Redesigning a minibinder against response regulator Rcp1

Rcp1 is a bacterial response regulator, a member of the protein family that receives signals in two-component systems. The site considered here combined strand residues I95 and S116 to V119 with helical surfaces on either side. One carried T103, V106, T107 and Y110, and the other M130, D133, D136, F137, H140 and W141.

Target sequence: MNSRPLRILLADDNTAHAKLVMRIFADHRLTNTVEHVTDGEATLDYLLHRCEFRNAPDYPLPDAVLLDLNLPKIDGLNVLKSIRETDRLRRLPVIILSTSNATTDVTRAYELGANSYLVKPTDFEQFSQMINDLGDFWLHWNRSPWATP

Starting binder sequence: MYEELFKKALKIVLKTYNLSEETKKKAKSAAQEAFEELKKDPDFTAAKLWSAVSHTVFRVWRESQ

Backbone model:
Amino acid sequence: MNSRPLRILLADDNTAHAKLVMRIFADHRLTNTVEHVTDGEATLDYLLHRCEFRNAPDYPLPDAVLLDLNLPKIDGLNVLKSIRETDRLRRLPVIILSTSNATTDVTRAYELGANSYLVKPTDFEQFSQMINDLGDFWLHWNRSPWATP
Amino acid sequence: MYEELFKKALKIVLKTYNLSEETKKKAKSAAQEAFEELKKDPDFTAAKLWSAVSHTVFRVWRESQ
């Protein structure tokens, strides 16, 4: 059975974290494509096919967004709000991936319609393991659970 | 495979919170129940499983605050 590539939009301005995420997904030899944007404005431009992303066939909508809360220009919670207010993006899975474990941030993210909230471990090995586990899970993202070997 | 995906999602999601052992046990039990209900959905996907586990753990954590 052939599966189509899974497309992920990573919105994170931390270069070290973004490189780690992209490297681990590539090492999993996923059919996934990871697109990387570094601020909230670019995130919305990608999803709305504006500015540098206006040629929509080159920038298909992702299957999910990994969204950091601390983004330049437009912060992650406001990006999430804009996504949920846009009809064609309203059901897009958004997973918050943030260094913050503050109760207010977690609660606000879910109030605004986040599908999930993950806290980046401060320990590099633990962060790598989390991303590795997430990548393994995403091999099955669109897969029917009825499929058996 | 469903059980492995569920366990993986739960392991990842639980790392967001500093839960007491009692609350963690409650979150795991509630997540298991959500998983069993979700398995009845003919349009079940790993993405729906992820969201269900995440919202269930958040709810249990929120109630413990």

The 65-residue binder met this site mainly through its first and third helices. Below, residues numbered 65 or lower are the binder's, and all higher numbers are the target's. Every structure and outcome reflects how a computer model saw the interface, and none was measured in a laboratory. Each round altered the working design, the best one so far, and was compared with it.

1. P42H/A46L/F58M was predicted to be harmful. At the start of the third helix, A46 had nestled against F137, H140 and W141, but leucine reached only W141. Further along, F58 had covered V106, T107 and Y110, while methionine kept just Y110. H42, in a loop, made no lasting contact. Poorer packing at both helical positions was a plausible cause, and the starting design was retained.

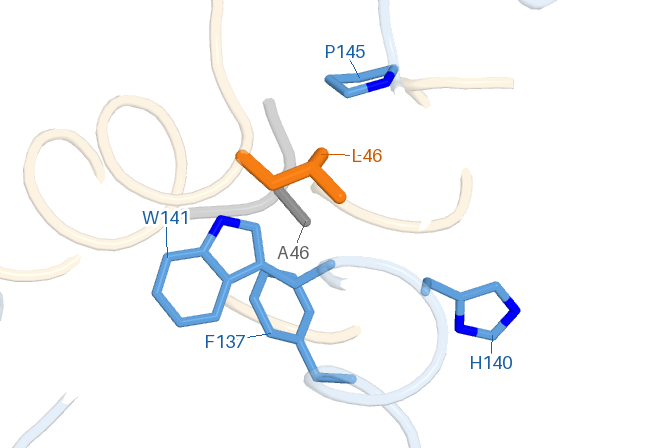
A46L beside target F137, H140, W141 and P145, with the old side chain gray, the new one orange and target residues blue. In every panel, a dashed line is a polar contact in that particular model; some don't hold up in repeat predictions, and the text doesn't count them.

2. With A9R/D41L/S54T/F58Y, predicted binding was greatly reduced. The model could not place the binder reliably, leaving no new contacts to interpret. A9 had rested on F137 and S54 had hydrogen-bonded to S116, so a long, charged arginine or a branched threonine may have crowded these spots. The set was dropped.

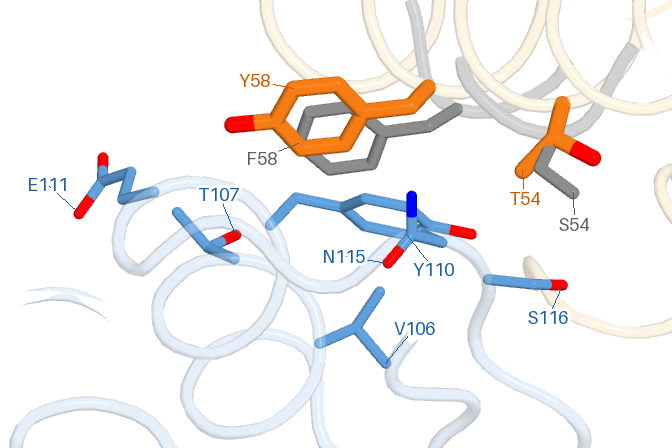
F58Y and S54T near target V106, T107, Y110, N115 and S116.

3. W50F/F58Y was computed to be favorable and became the working design. At the center of the third helix, phenylalanine gave up tryptophan's hydrogen bond to S116 and, in this model, its contact with W141, but still met I95, S116, L118, L134 and F137. The smaller ring may have suited this largely nonpolar pocket. Y58 covered the same patch as F58, and T16 gained a hydrogen bond to the V119 backbone. Neither change could be credited alone.

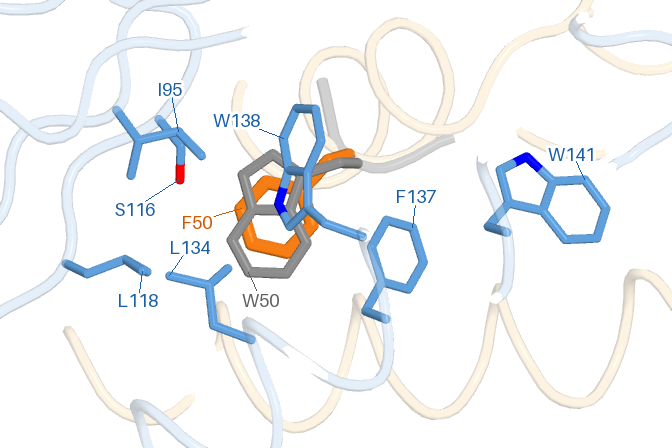
W50F among target I95, S116, L118, L134, F137 and W141.

4. D43M/A47L/S54Q/Y58M was predicted to be very harmful and was discarded. No trustworthy binding arrangement emerged. D43 and A47 had contributed little contact, whereas S54 had bonded to S116 and Y58 had lain across V106, T107 and Y110. Lengthening the serine or removing the ring were therefore reasonable suspects.

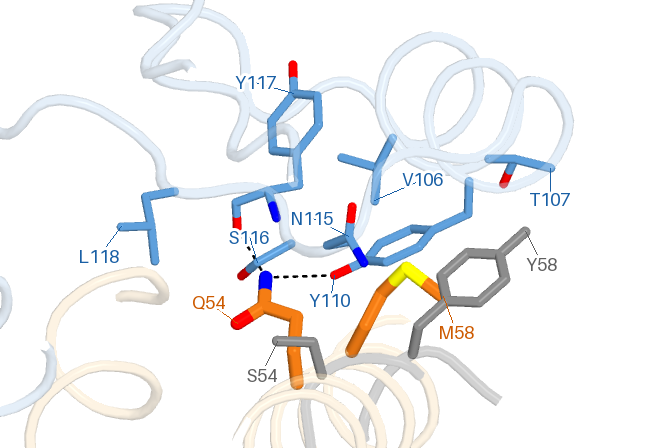
S54Q and Y58M near target V106, T107, Y110 and S116.

5. Predicted binding was improved by K15R/T16S/A47E, and all three were carried forward. Late in the first helix, K15 had lacked a stable partner, but arginine lay against M130 and formed a salt bridge with D133. S16 lost the hydrogen bond to the Y117 backbone, kept the one to V119 and added packing on L118. Unlike A47 in the working design, E47 contacted P93 and W141, with a backbone-to-backbone hydrogen bond to the latter. Any of these gains could have contributed.

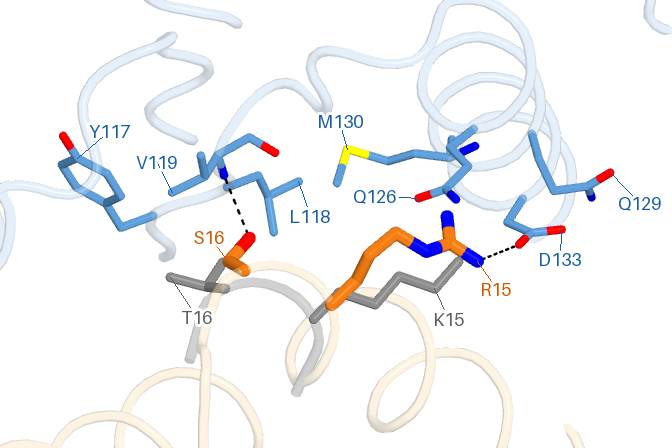
T16S and K15R near target Y117, L118, V119, M130 and D133.

6. Y2V/S16D/Y17E/E47V was computed to be unfavorable and was not kept. V2 found P145 and W146, and E17 reached P121 and the T122 backbone. However, D16 lost L118 and the hydrogen bond to V119, V47 lost the backbone bond to W141, and F50 slipped off L118. The new peripheral contacts apparently did not offset these losses.

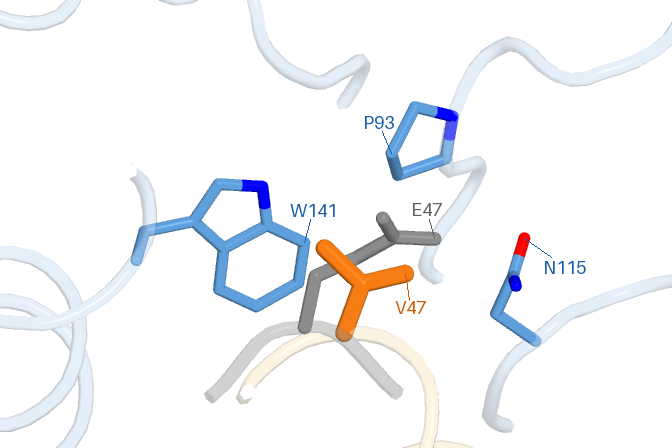
E47V beside target P93, N115 and W141.

7. S16T/Y17L/S54A/Y58L sharply reduced predicted binding, so the working design stood. T16 bonded to the backbone of Y117 instead of V119, and L17 had no persistent partner. Lacking a hydroxyl, A54 still touched S116 but could not make serine's hydrogen bond. L58 retained only Y110, suggesting that leucine could not span the patch as a flat ring did.

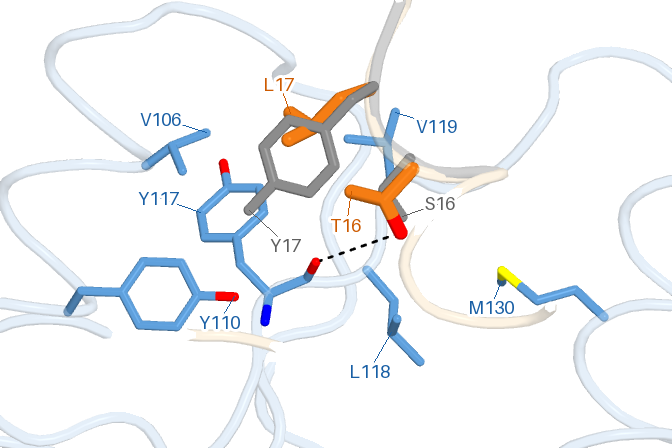
S16T and Y17L near target V106, Y110, Y117, L118 and V119.

8. Y2H/R15E/F50I was predicted to be harmful and was set aside. Position 2 stayed out of steady contact. E15 replaced the salt bridge to D133 with a negative charge close to that aspartate, a likely source of repulsion. I50 touched only F137, leaving the rest of the phenylalanine's pocket without this partner.

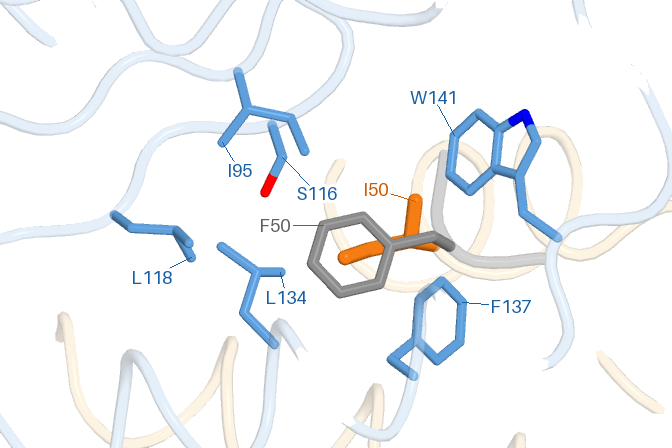
F50I among target I95, S116, L118, L134, F137 and W141.

9. L5N/H55Y/Y58R was computed to be strongly unfavorable and was rejected. L5 had packed against the rings of F137 and H140, whereas polar N5 shifted to W141. H55 had met Y110 and N115 and bonded to the A114 backbone, all of which the larger tyrosine lost. R58 kept only Y110. Both helices thus seemed to sit less well.

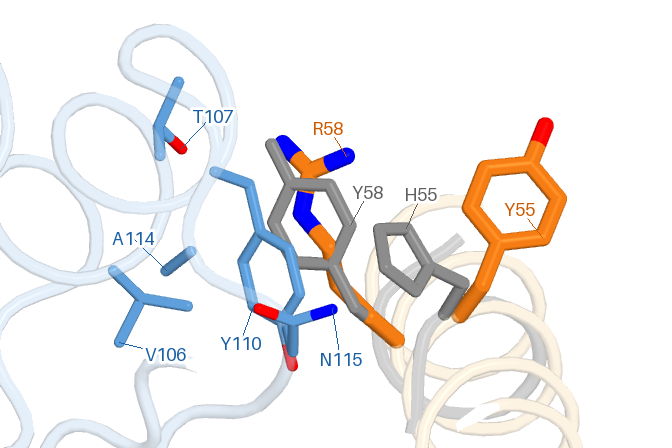
Y58R and H55Y near target V106, T107, Y110, A114 and N115.

10. Under S16D/E47N, predicted binding was reduced, and the pair was dropped. This time D16 preserved serine's packing and its bond to V119, so its contacts did not explain the result. The shorter N47 kept P93 but lost W141, while A46 left H140 and F50 left L118. The third helix may have loosened, though a cost from placing a charge at position 16 remained possible.

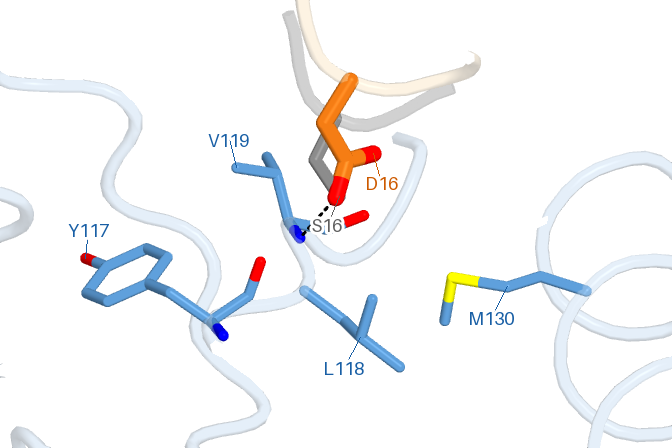
S16D near target Y117, L118, V119 and M130.

11. I12R/R15V/W61M was predicted to be very harmful and went no further. In the middle of the first helix, R12 formed a salt bridge to D133 but gave up isoleucine's nonpolar contact with L118. Both V15 and K11 lacked the earlier bridges to D133, so the new pairing came at a price. M61 merely grazed V106, where tryptophan had covered T103 and V106.

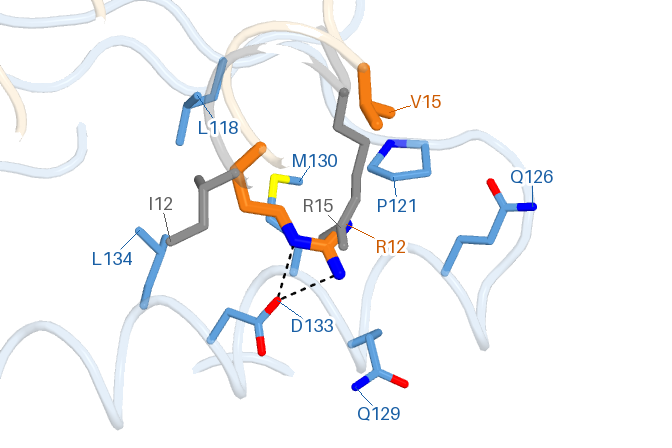
I12R and R15V near target L118, Q129, M130 and D133.

12. R15W/E47L/W61D was computed to be unfavorable, leaving the working design in place. W15 spread over P121, Q126 and M130 but could not form a salt bridge with D133. L47 exchanged W141 for W138, and the short, charged D61 made no lasting contact at the far end of the third helix. The added aromatic surface apparently fell short of repaying these losses.

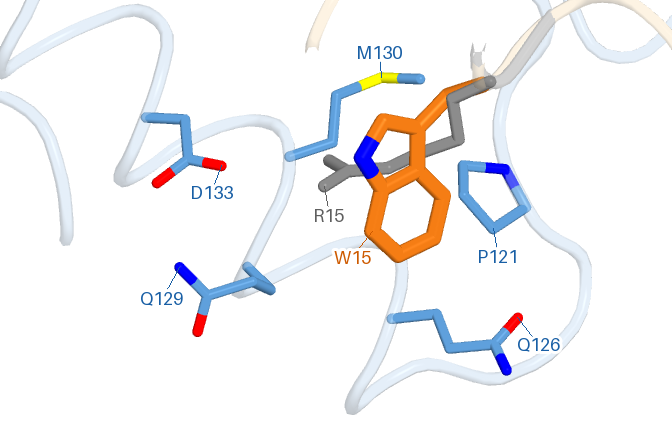
R15W near target P121, Q126, M130 and D133.

13. A9L/Y17M/Q65R greatly reduced predicted binding and was discarded. The local contacts offered little explanation: L9 still met F137, M17 was as marginal as Y17, and the terminal R65 gained a hydrogen bond to T103. Elsewhere, A46 lost H140 and F50 lost L118. One possibility was that extra bulk at position 9 shifted the binder.

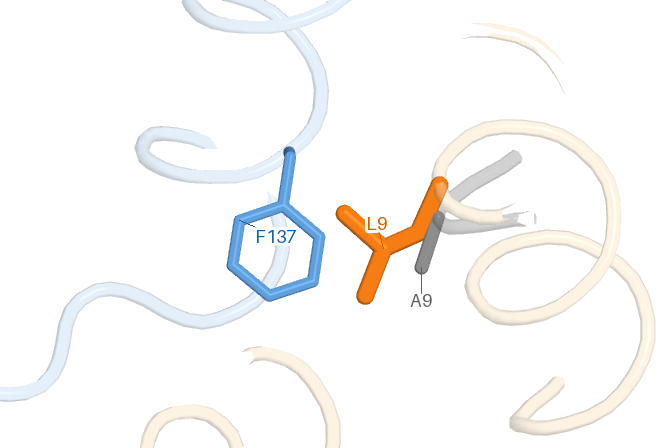
A9L beside target F137.

14. K8F/S16M/F44H/Y58T was predicted to be highly harmful and was not adopted. In the first helix, F8 added H140 to the contacts with D136 and F137 but lost the D136 salt bridge. M16 forfeited the hydrogen bond to V119, and T58 reached only Y110, both plausible costs. Loop position 44 had no stable partner before or after.

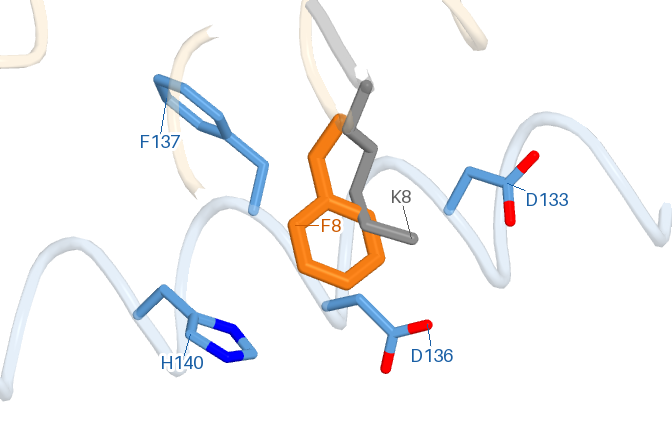
K8F beside target D133, D136, F137 and H140.

15. I12Y/Q65N was computed to be strongly unfavorable and was dropped. Y12 hydrogen-bonded to D133 and touched M130 but left L118, while K11 lost its salt bridge and R15 lost M130. Because Q65 had only brushed T103, the likelier cause was a bulky ring unsettling the first helix.

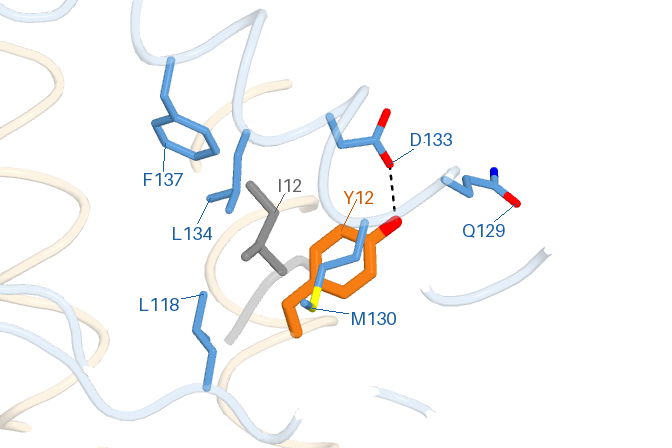
I12Y near target L118, M130, D133 and F137.

16. With I12G/D43G, predicted binding was greatly reduced, and neither change was kept. Having no side chain, G12 scarcely reached L118, and the neighboring K11 and R15 again lost their contacts with D133 and M130, respectively. Glycine also tends to destabilize helices. Loop position 43 had no steady contact in either form, which pointed toward position 12.

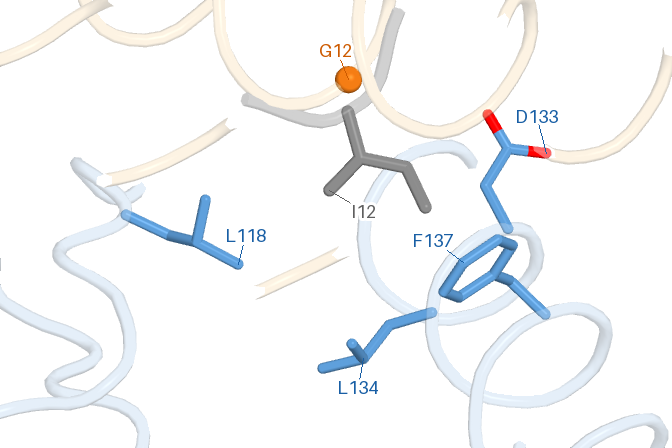
I12G near target L118, D133, L134 and F137.

17. M1S/Y2R/K8L/S51T was predicted to be helpful and was carried forward. L8 traded the D136 salt bridge for packing across D133, D136 and F137. T51 packed against N115 and hydrogen-bonded to it, where serine had made only glancing contact, although H55 lost that partner. R2, previously an unengaged tyrosine, reached W146, as did F44. S1 stayed free. The benefit could not be assigned to one change.

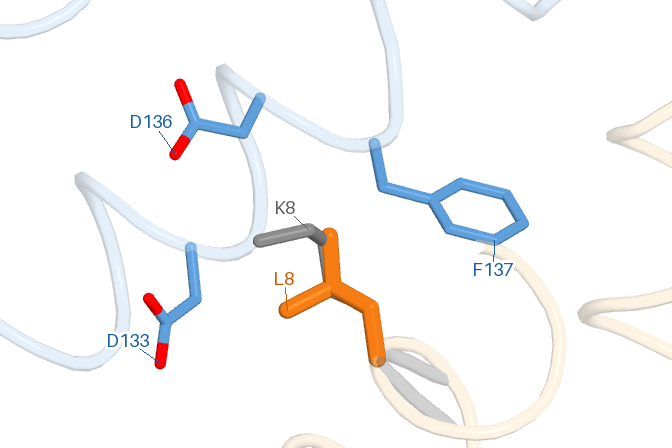
K8L beside target D133, D136 and F137.

The design from round 17 was the best overall, with a confidently modelled interface and predicted binding greatly improved over the start. It carried M1S/Y2R/K8L/K15R/T16S/A47E/W50F/S51T/F58Y.

Final binder sequence: SREELFKLALKIVLRSYNLSEETKKKAKSAAQEAFEELKKDPDFTAEKLFTAVSHTVYRVWRESQ

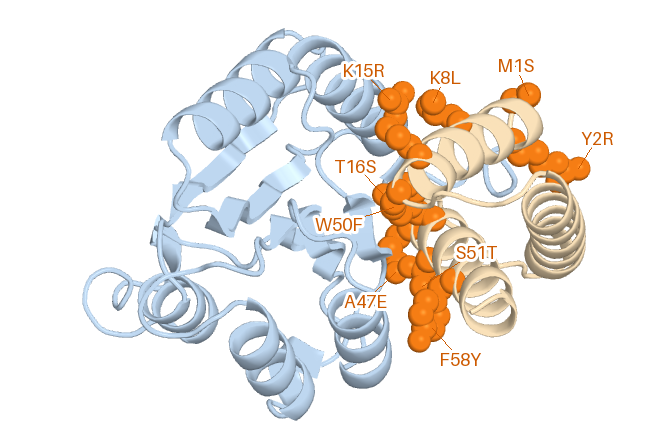
The final complex, with the target pale blue, the binder pale orange and side chains that differ from the start as orange spheres.

Since changes always came in groups, the preferences at single positions were inferences. The predictions favored a nonpolar center: phenylalanine at 50 in the pocket around I95, L118, L134 and F137, isoleucine at 12 against L118, and leucines at 5 and 8 over F137. They favored aromatic rings at 58 and 61 to cover T103, V106, T107 and Y110, and small alanines at 9 and 46 beside F137.

Around this center, the predictions favored compact hydrogen-bonding side chains: S16 for the V119 backbone, T51 for N115, S54 for S116 and H55 for the A114 backbone. Glutamate suited position 47, against P93 and W141. Positive residues suited the approach to D133, with K11 holding the salt bridge in the final model and R15 lying on M130.

The predictions argued against enlarging positions 9 or 46, replacing S54, removing the rings at 50, 58 or 61, putting a negative charge near D133, or exchanging I12 for a charged, aromatic or absent side chain. They favored keeping the central packing intact over trading it for new contacts at the edge.